Mutating a nanobody against a Mur ligase N-terminal domain

The target is a Mur ligase N-terminal catalytic domain-containing protein from a Chloroflexota bacterium.

Target sequence: MRLDELARGAGAVLEGDPEVEITGIAYDSRRVSPGDLFVAVHGLHVDGHHYVGDAVAKGAAAIALERRVEVPKGVAVLRMPSTRIGLAELSAEFYGPVR

Starting nanobody (numbered sequentially, not by an antibody scheme): QVQLQESGGGLVQAGGSLRLSCAASGRTFSILQMGWFRQAPGKEREFVATVDWDDGSAVYADFVKGRFTLSRDNAKNMVYLQMNSLKPEDTAVYYCGAIVIDLDDPSGRVKFYWGQGTQVTVSS

Co-folded model of the target and the binder:
């Protein structure tokens, strides 16, 4: 799925290449696969925003963020007010056709 | 695979209340979030609310904050949406949605499942 289609479906602001191909969604930086959109979620004990560099190193094709953090040069970013809501909206959009 | 079964929809007058329920069933899955979307005729589906399965905290879309309360029951794999002070604008099909990890999938990628939807109609 193209990144711009995901961004529009989730109401996110896209920075970078709109034609990036997304092949999966990851929230855990330790389990990112090449082509994943990594969604940085601030959980109970871990804030995913601290692991953007790790996610990119594992092959994340794009990063979704709710606040400003350092992002490796040339990596597309989706910006949104809440990545908890965004994970739900992005997952619904990416997997929605199965209903 | 995961199946979601919704219940609790119906017809109610403006100012009234309804409680929606959704149960997740299936094998070899772990829930990350469960919640609700809605879709009115001729409109795009919109996010309503979601609850984090670990700590039970919920977040809501701006238009429903204060009127709706989302809660979960870990033991039953269920969520409940208590909808109070209903308005005609809340009329929609309400869909349960779940973000899960398939325990048989080593990639750690999330999956998403929809319920069938339950109609909520609010008369003025």
């Amino acid at each position: 799925m193209r990144l711009d289609e995901l961004a529009r479906g989730a109401g996110a602001v896209l920075e970078g290449d709109p034609e990036v191909e997304i092949t999966g969604i990851a929230y855990d930086s330790r389990r990112v696969s090449p082509g994943d959109l990594f969604v940085a979620v601030h959980g109970l004990h871990v804030d995913g925003h601290h692991y953007v560099g790790d996610a990119v190193a594992k092959g994340a094709a794009a990063i979704a963020l709710e606040r400003r953090v350092e992002v490796p040069k040339g990596v597309a970013v989706l910006r949104m007010p809440s990545t908890r809501i965004g994970l739900a909206e992005l997952s619904a959009e990416f997997y929605g056709p199965v209903r | 695979q995961v199946q979601l079964q919704e219940s609790g929809g119906g017809l109610v007058q403006a100012g009234g209340s309804l409680r929606l329920s959704c149960a997740a069933s299936g094998r070899t899955f772990s829930i990350l979030q469960m919640g609700w979307f809605r879709q009115a005729p001729g409109k795009e589906r919109e996010f309503v609310a979601t609850v984090d399965w670990d700590d039970g905290s919920a977040v809501y879309a701006d238009f429903v904050k204060g009127r709706f309360t989302l809660s979960r029951d870990n033991a039953k794999n269920m969520v409940y949406l208590q909808m109070n002070s209903l308005k005609p604008e809340d009329t929609a099909v309400y869909y349960c949605g779940a973000i899960v990890i398939d325990l048989d999938d080593p990639s750690g990628r999330v999956k998403f499942y929809w319920g069938q939807g339950t109609q909520v109609t609010v008369s003025s």

All structures and binding effects below were predicted by computation, and none was measured.

1. I101Y+L103D, both in CDR3, was computed to be favorable and became the incumbent. Ile101 had rested against target Tyr27, whereas the longer, aromatic Tyr101 reached target Arg31. Position 103 made no lasting contact as either residue. In CDR2, Asp55 gained a salt bridge to target Arg84. The mutations came together, so neither can take the credit alone.

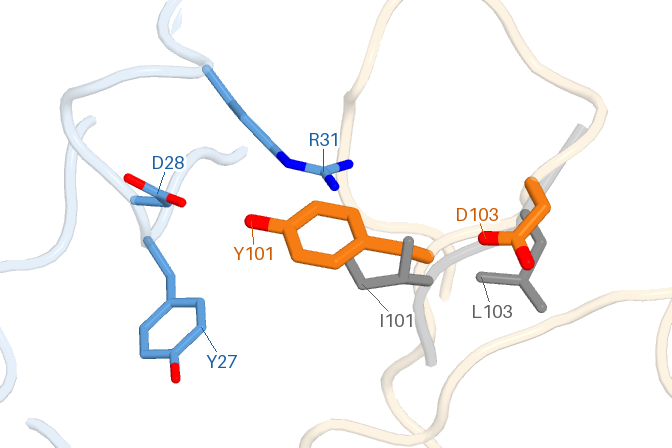
I101Y+L103D near target Tyr27, Asp28 and Arg31, with old side chains in gray, new ones in orange and target residues in blue. Here and below, any dashes link polar atoms that lie close in one sampled model; some don't hold up in repeat predictions, and the text doesn't count them.

2. With Y101E+G108E in CDR3, the modelled interaction got weaker, and the pair was dropped. Glutamate might seem a natural partner for target Arg31, but Glu101 only grazed it where the tyrosine had packed against it. Glu108 merely brushed target Tyr95. The salt bridges from binder Asp52 and Asp55 to target Arg84 also disappeared, which may have contributed.

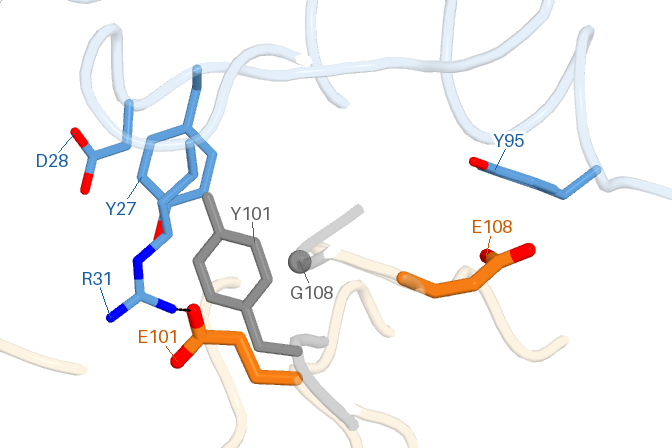
Y101E+G108E with target Tyr27, Asp28, Arg31 and Tyr95.

3. G108T+V110P, also in CDR3, was computed to be unfavorable and was not kept. Locally little changed: Thr108 skimmed target Arg31 as glycine had, and Pro110 retained the backbone hydrogen bond to target Tyr95. However, binder Gln33 and Asp52 lost their hold on target Arg84. Proline restricts the backbone and lacks an amide hydrogen, so it may have strained the loop.

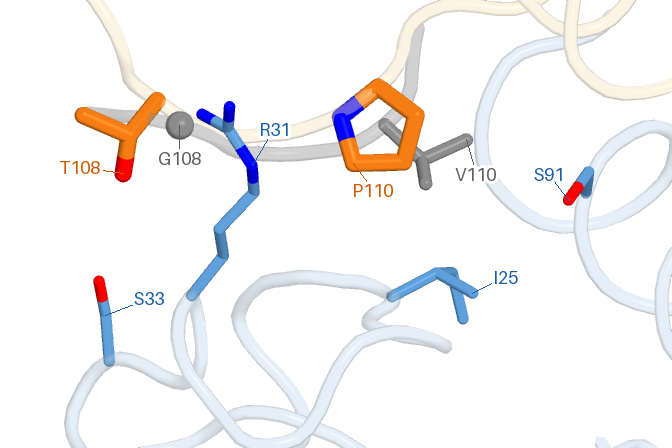
G108T+V110P with target Ile25, Arg31, Ser33 and Ser91.

4. Q33N+D55G, in CDR1 and CDR2, made the modelled interaction much weaker and was discarded. The shorter Asn33 lost glutamine's hydrogen bond to the backbone of target Arg84. Gly55 gave up the salt bridge to that arginine and most of the contact with target Leu44. Binder Ser57 traded its side-chain hydrogen bond to Arg84 for a backbone one. Disrupting so much around this arginine plausibly explains the loss.

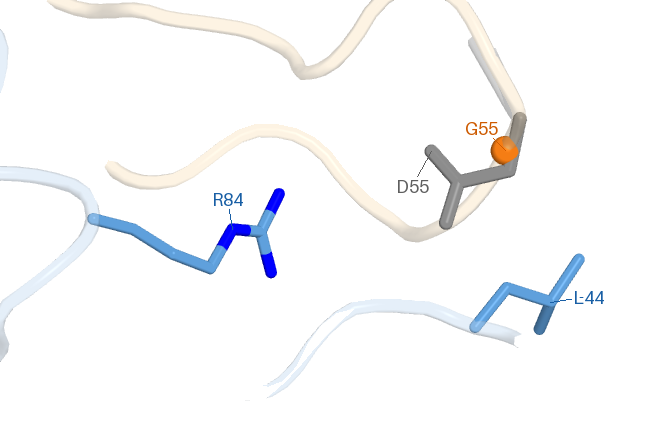
D55G with target Leu44 and Arg84.

5. L32I in CDR1 was computed to be favorable and joined the incumbent. Both side chains lay against target Tyr27, so the contacts do not explain the gain. The branching of isoleucine close to the backbone may simply fit better beside that ring.

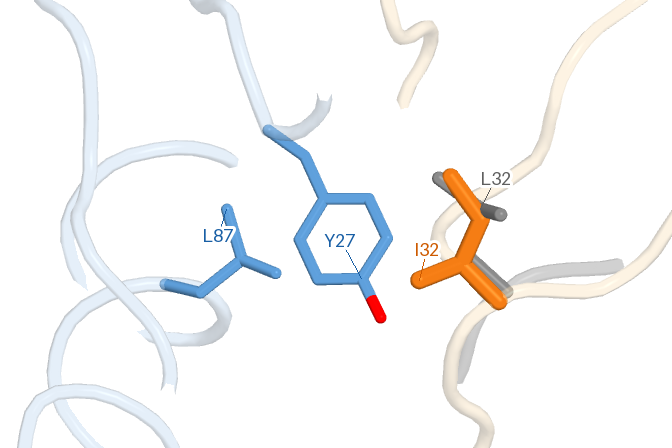
L32I with target Tyr27 and Leu87.

6. The modelled interaction got weaker with F112Y in CDR3, so phenylalanine stayed. Either ring sat against target Ser91, Ala92 and Tyr95, but framework Trp114 lost its hydrogen bond to the backbone of target Gly96. A hydroxyl is costly to bury without a partner, and this largely nonpolar helical surface may not offer one.

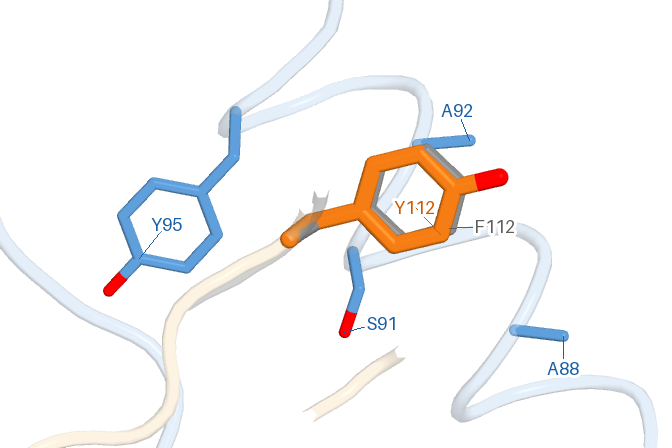
F112Y with target Ala88, Ser91, Ala92 and Tyr95.

7. G108P was computed to be roughly neutral, leaving the incumbent in place. Proline, like glycine, made only glancing contact with target Arg31. Exchanging the most flexible residue for the most constrained had little effect, suggesting that this CDR3 position does not depend on glycine's freedom.

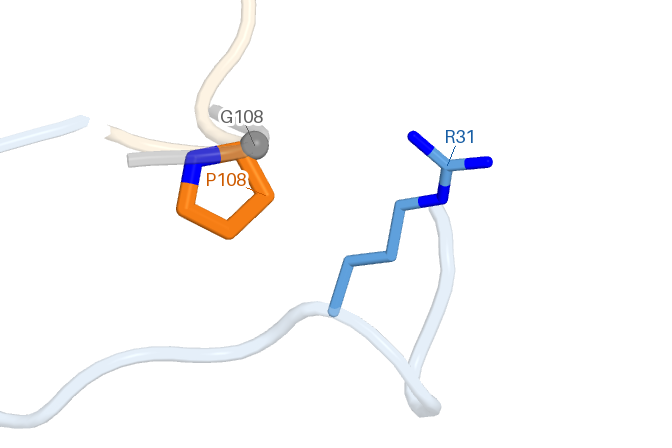
G108P with target Arg31.

8. K111N in CDR3 left the modelled interaction about the same and was not adopted. The long lysine side chain had lain along target Tyr95, which asparagine hardly reached. Meanwhile, binder Arg109 gained packing against target Asp36, and binder Val110 formed a backbone-to-backbone hydrogen bond with target Ile25, perhaps offsetting the loss.

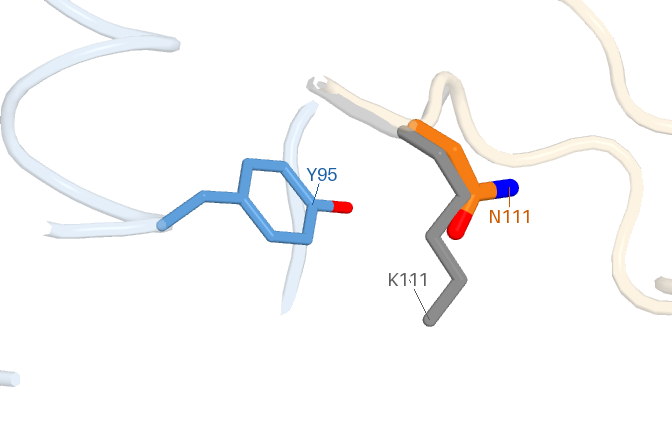
K111N with target Tyr95.

9. I99Y in CDR3 was computed to be strongly unfavorable and was rejected. Isoleucine had fitted against target Leu87, Ala88 and Ser91. Tyrosine left Ala88, reached target Tyr27 and hydrogen-bonded to the backbone of target Ile25. Despite these additions, binder Gln33 lost its hydrogen bond to target Arg84, and Asp52 and Asp55 lost their salt bridges to it. The bulky ring probably pushed the nanobody out of its preferred position.

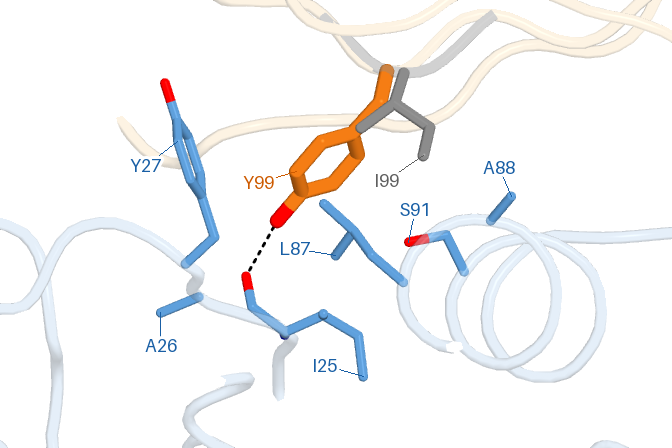
I99Y with target Ile25, Ala26, Tyr27, Leu87, Ala88 and Ser91.

10. G108L+F112Y weakened the modelled interaction, and the incumbent stood. Leu108 stayed at the fringe of target Arg31, and Tyr112 kept the same neighbors as phenylalanine. Framework Arg45 and Trp114 picked up contacts with target Ala92 and Pro97, respectively, but binder Asp55 lost its salt bridge to target Arg84. F112Y had been unfavorable alone, so it could account for this result.

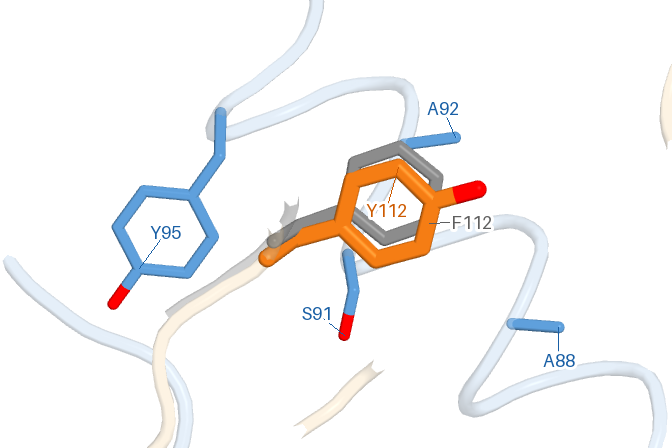
F112Y with target Ala88, Ser91, Ala92 and Tyr95.

11. G108A made no appreciable computed difference and was not carried forward. The added methyl group left the faint contact with target Arg31 as it was. Together with the proline result, this suggested that position 108 contributes little to the interface.

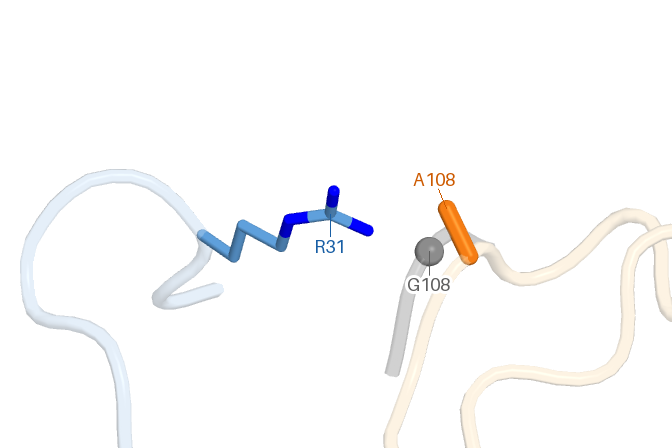
G108A with target Arg31.

12. With S57L+I99V, in CDR2 and CDR3, the modelled interaction got stronger, giving a new incumbent. Leu57 replaced serine's hydrogen bond to target Arg84 with packing, which arginine's long aliphatic stem can support. The smaller Val99 kept target Leu87 but let go of Ala88 and Ser91. Binder Gln33 gained contact with Leu87 and a hydrogen bond to the Ala88 backbone, possibly using the freed space. Neither mutation was tested separately.

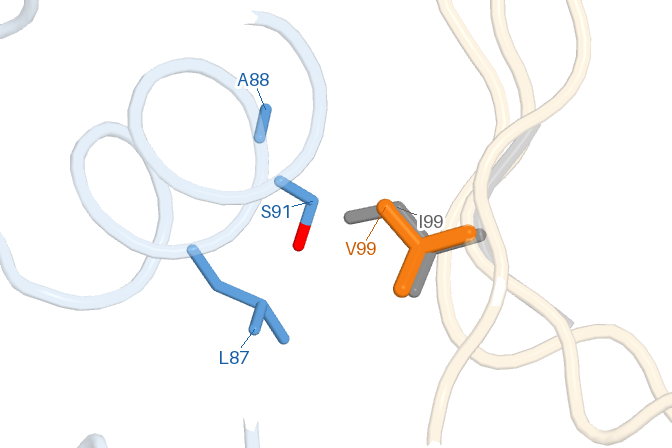
I99V with target Leu87, Ala88 and Ser91.

13. Y101N+R109Y in CDR3 was computed to be unfavorable and was set aside. Tyr101 had been packing against target Arg31 and hydrogen-bonding to the backbone of target Asp28, while Asn101 only brushed target Tyr27. Arg109 had made a salt bridge with target Asp36 and hydrogen bonds to the backbones of target Thr23 and Pro34. An uncharged tyrosine reproduced none of these bonds. Losses at either position could explain the outcome.

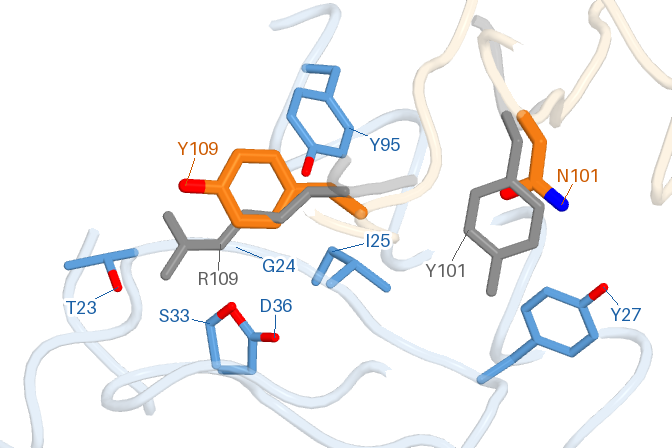
Y101N+R109Y with target Thr23, Gly24, Ile25, Tyr27, Ser33, Asp36 and Tyr95.

14. R109M+V110F also lay in CDR3, and its modelled interaction was weaker, so the incumbent remained. Methionine is long like arginine but lacks its charge and hydrogen-bond donors, and it made no lasting contact. Phe110 kept valine's contact with target Ile25 and spread onto target Tyr27, Leu87 and Tyr95, while binder Val99 lost Leu87. The extra packing either failed to replace the arginine's bonds or added crowding of its own.

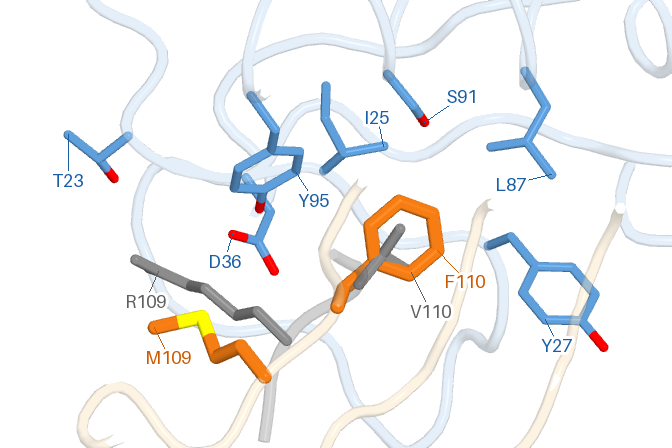
R109M+V110F with target Thr23, Ile25, Tyr27, Asp36, Leu87, Ser91 and Tyr95.

15. Y101D+F112W was computed to be strongly unfavorable and was abandoned. Asp101 did form a salt bridge with target Arg31, at the price of tyrosine's packing and its hydrogen bond to target Asp28. Trp112 reached the same helical residues as phenylalanine, while binder Lys111 came away from target Tyr95. An exposed salt bridge may be poor compensation for a ring, and tryptophan may be too large here, but the effects cannot be separated.

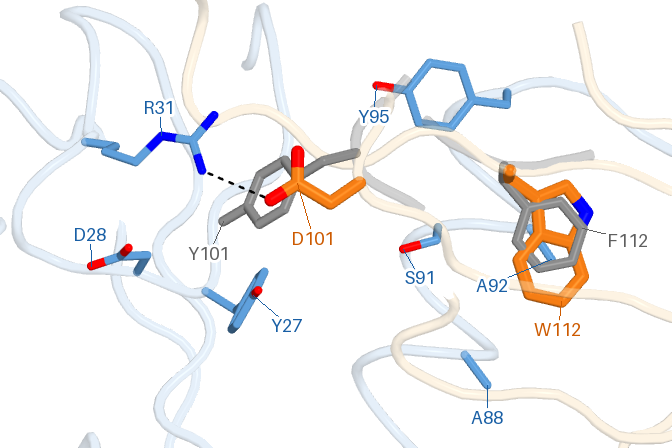
Y101D+F112W with target Tyr27, Asp28, Arg31, Ala88, Ser91, Ala92 and Tyr95.

16. Q33N on its own left the modelled interaction essentially unchanged, and glutamine was retained. Asparagine lost the hydrogen bonds to the backbones of target Arg84 and Ala88, and binder Leu57 and Val59 drew away from Arg84. The contacts do not explain why this cost so little. The result points toward D55G as the larger problem in trial 4, although the incumbent had changed since then.

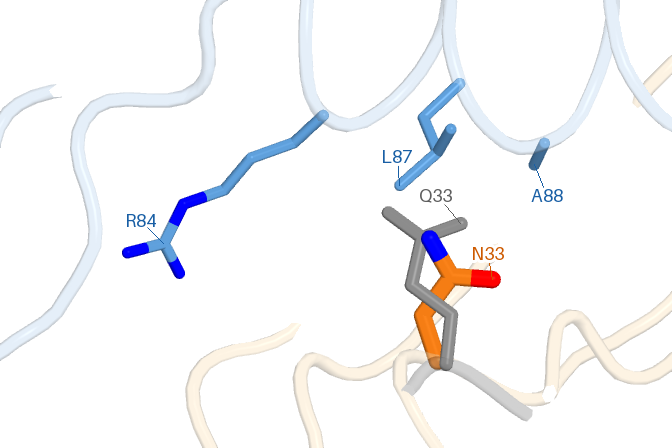
Q33N with target Arg84, Leu87 and Ala88.

17. Q33E was computed to be about neutral and did not replace the incumbent. Glutamate, which matches glutamine in length, kept the contact with target Leu87 and the hydrogen bond to the Ala88 backbone. It lost the bond to target Arg84 without gaining a salt bridge, and binder Leu57 slipped off that arginine. Position 33 appeared tolerant of related polar residues.

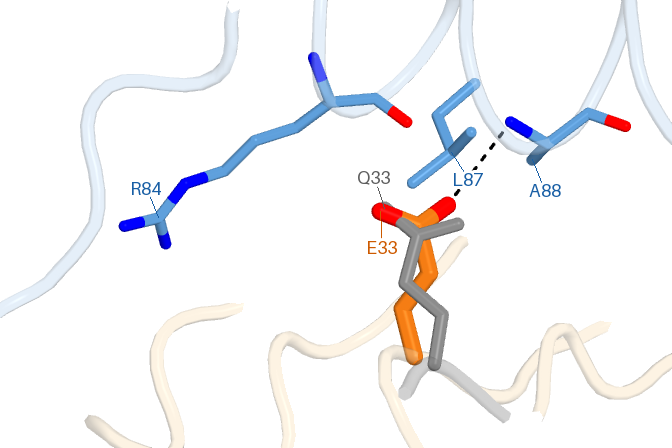
Q33E with target Arg84, Leu87 and Ala88.

18. For I32S+F112Y, the modelled interaction got weaker, and the pair was not kept. Ser32 stayed against target Tyr27 and added a hydrogen bond to it, while Tyr112 again occupied phenylalanine's site. Binder Gln33 lost its bond to target Ala88, and Leu57 lost contact with target Arg84. Since F112Y was unfavorable alone, the effect of serine remained unclear.

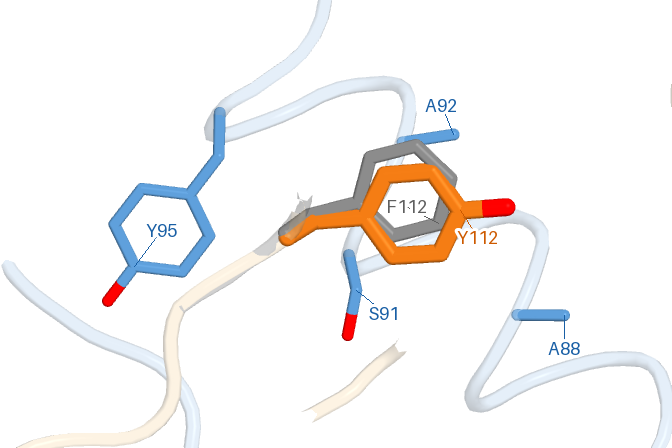
F112Y with target Ala88, Ser91, Ala92 and Tyr95.

The best design was the incumbent from trial 12, carrying L32I+S57L+I99V+I101Y+L103D. Its modelled interaction was much stronger than that of the starting nanobody, and its interface was predicted with confidence.

Final sequence: QVQLQESGGGLVQAGGSLRLSCAASGRTFSIIQMGWFRQAPGKEREFVATVDWDDGLAVYADFVKGRFTLSRDNAKNMVYLQMNSLKPEDTAVYYCGAVVYDDDDPSGRVKFYWGQGTQVTVSS

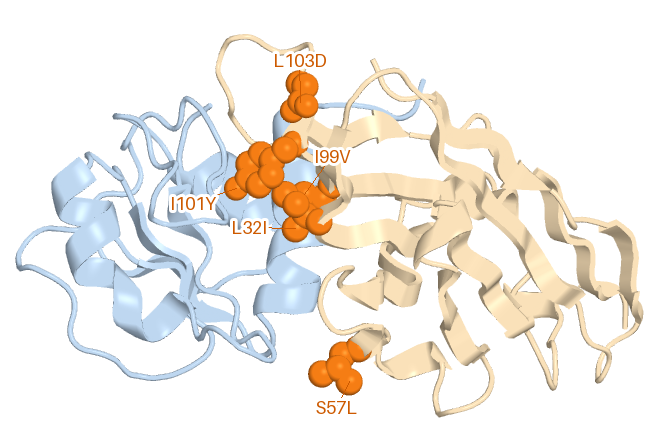
The whole final complex, with the target in pale blue, the binder in pale orange and side chains that differ from the start as orange spheres.

The predictions favor a binder that covers the target's helical surface from Arg84 to Tyr95 with nonpolar side chains. Framework Phe37, Phe47 and Trp114 supply much of this cover, along with CDR3 Phe112. Phenylalanine is preferred at 112, since every variant with tyrosine or tryptophan there fared worse. Position 99, facing target Leu87, suits a compact aliphatic residue such as valine, and position 32 favors isoleucine over leucine against target Tyr27.

Around that core, the predictions favor acids at binder positions 52 and 55 to pair with target Arg84, with Leu57 and Val59 alongside it. They also favor tyrosine at 101 for target Asp28 and Arg31, and arginine at 109 for target Asp36 and the nearby backbone, although these preferences rest on paired mutations. Binder positions 33, 108 and 111 tolerated the single substitutions tried.

The changes to avoid, on these predictions, are a bulky ring at 99, a larger or more polar ring at 112, a smaller polar residue at 101, and removal of the charge at 55 or 109. A new hydrogen bond or salt bridge was no guarantee of improvement when existing contacts were lost along the way.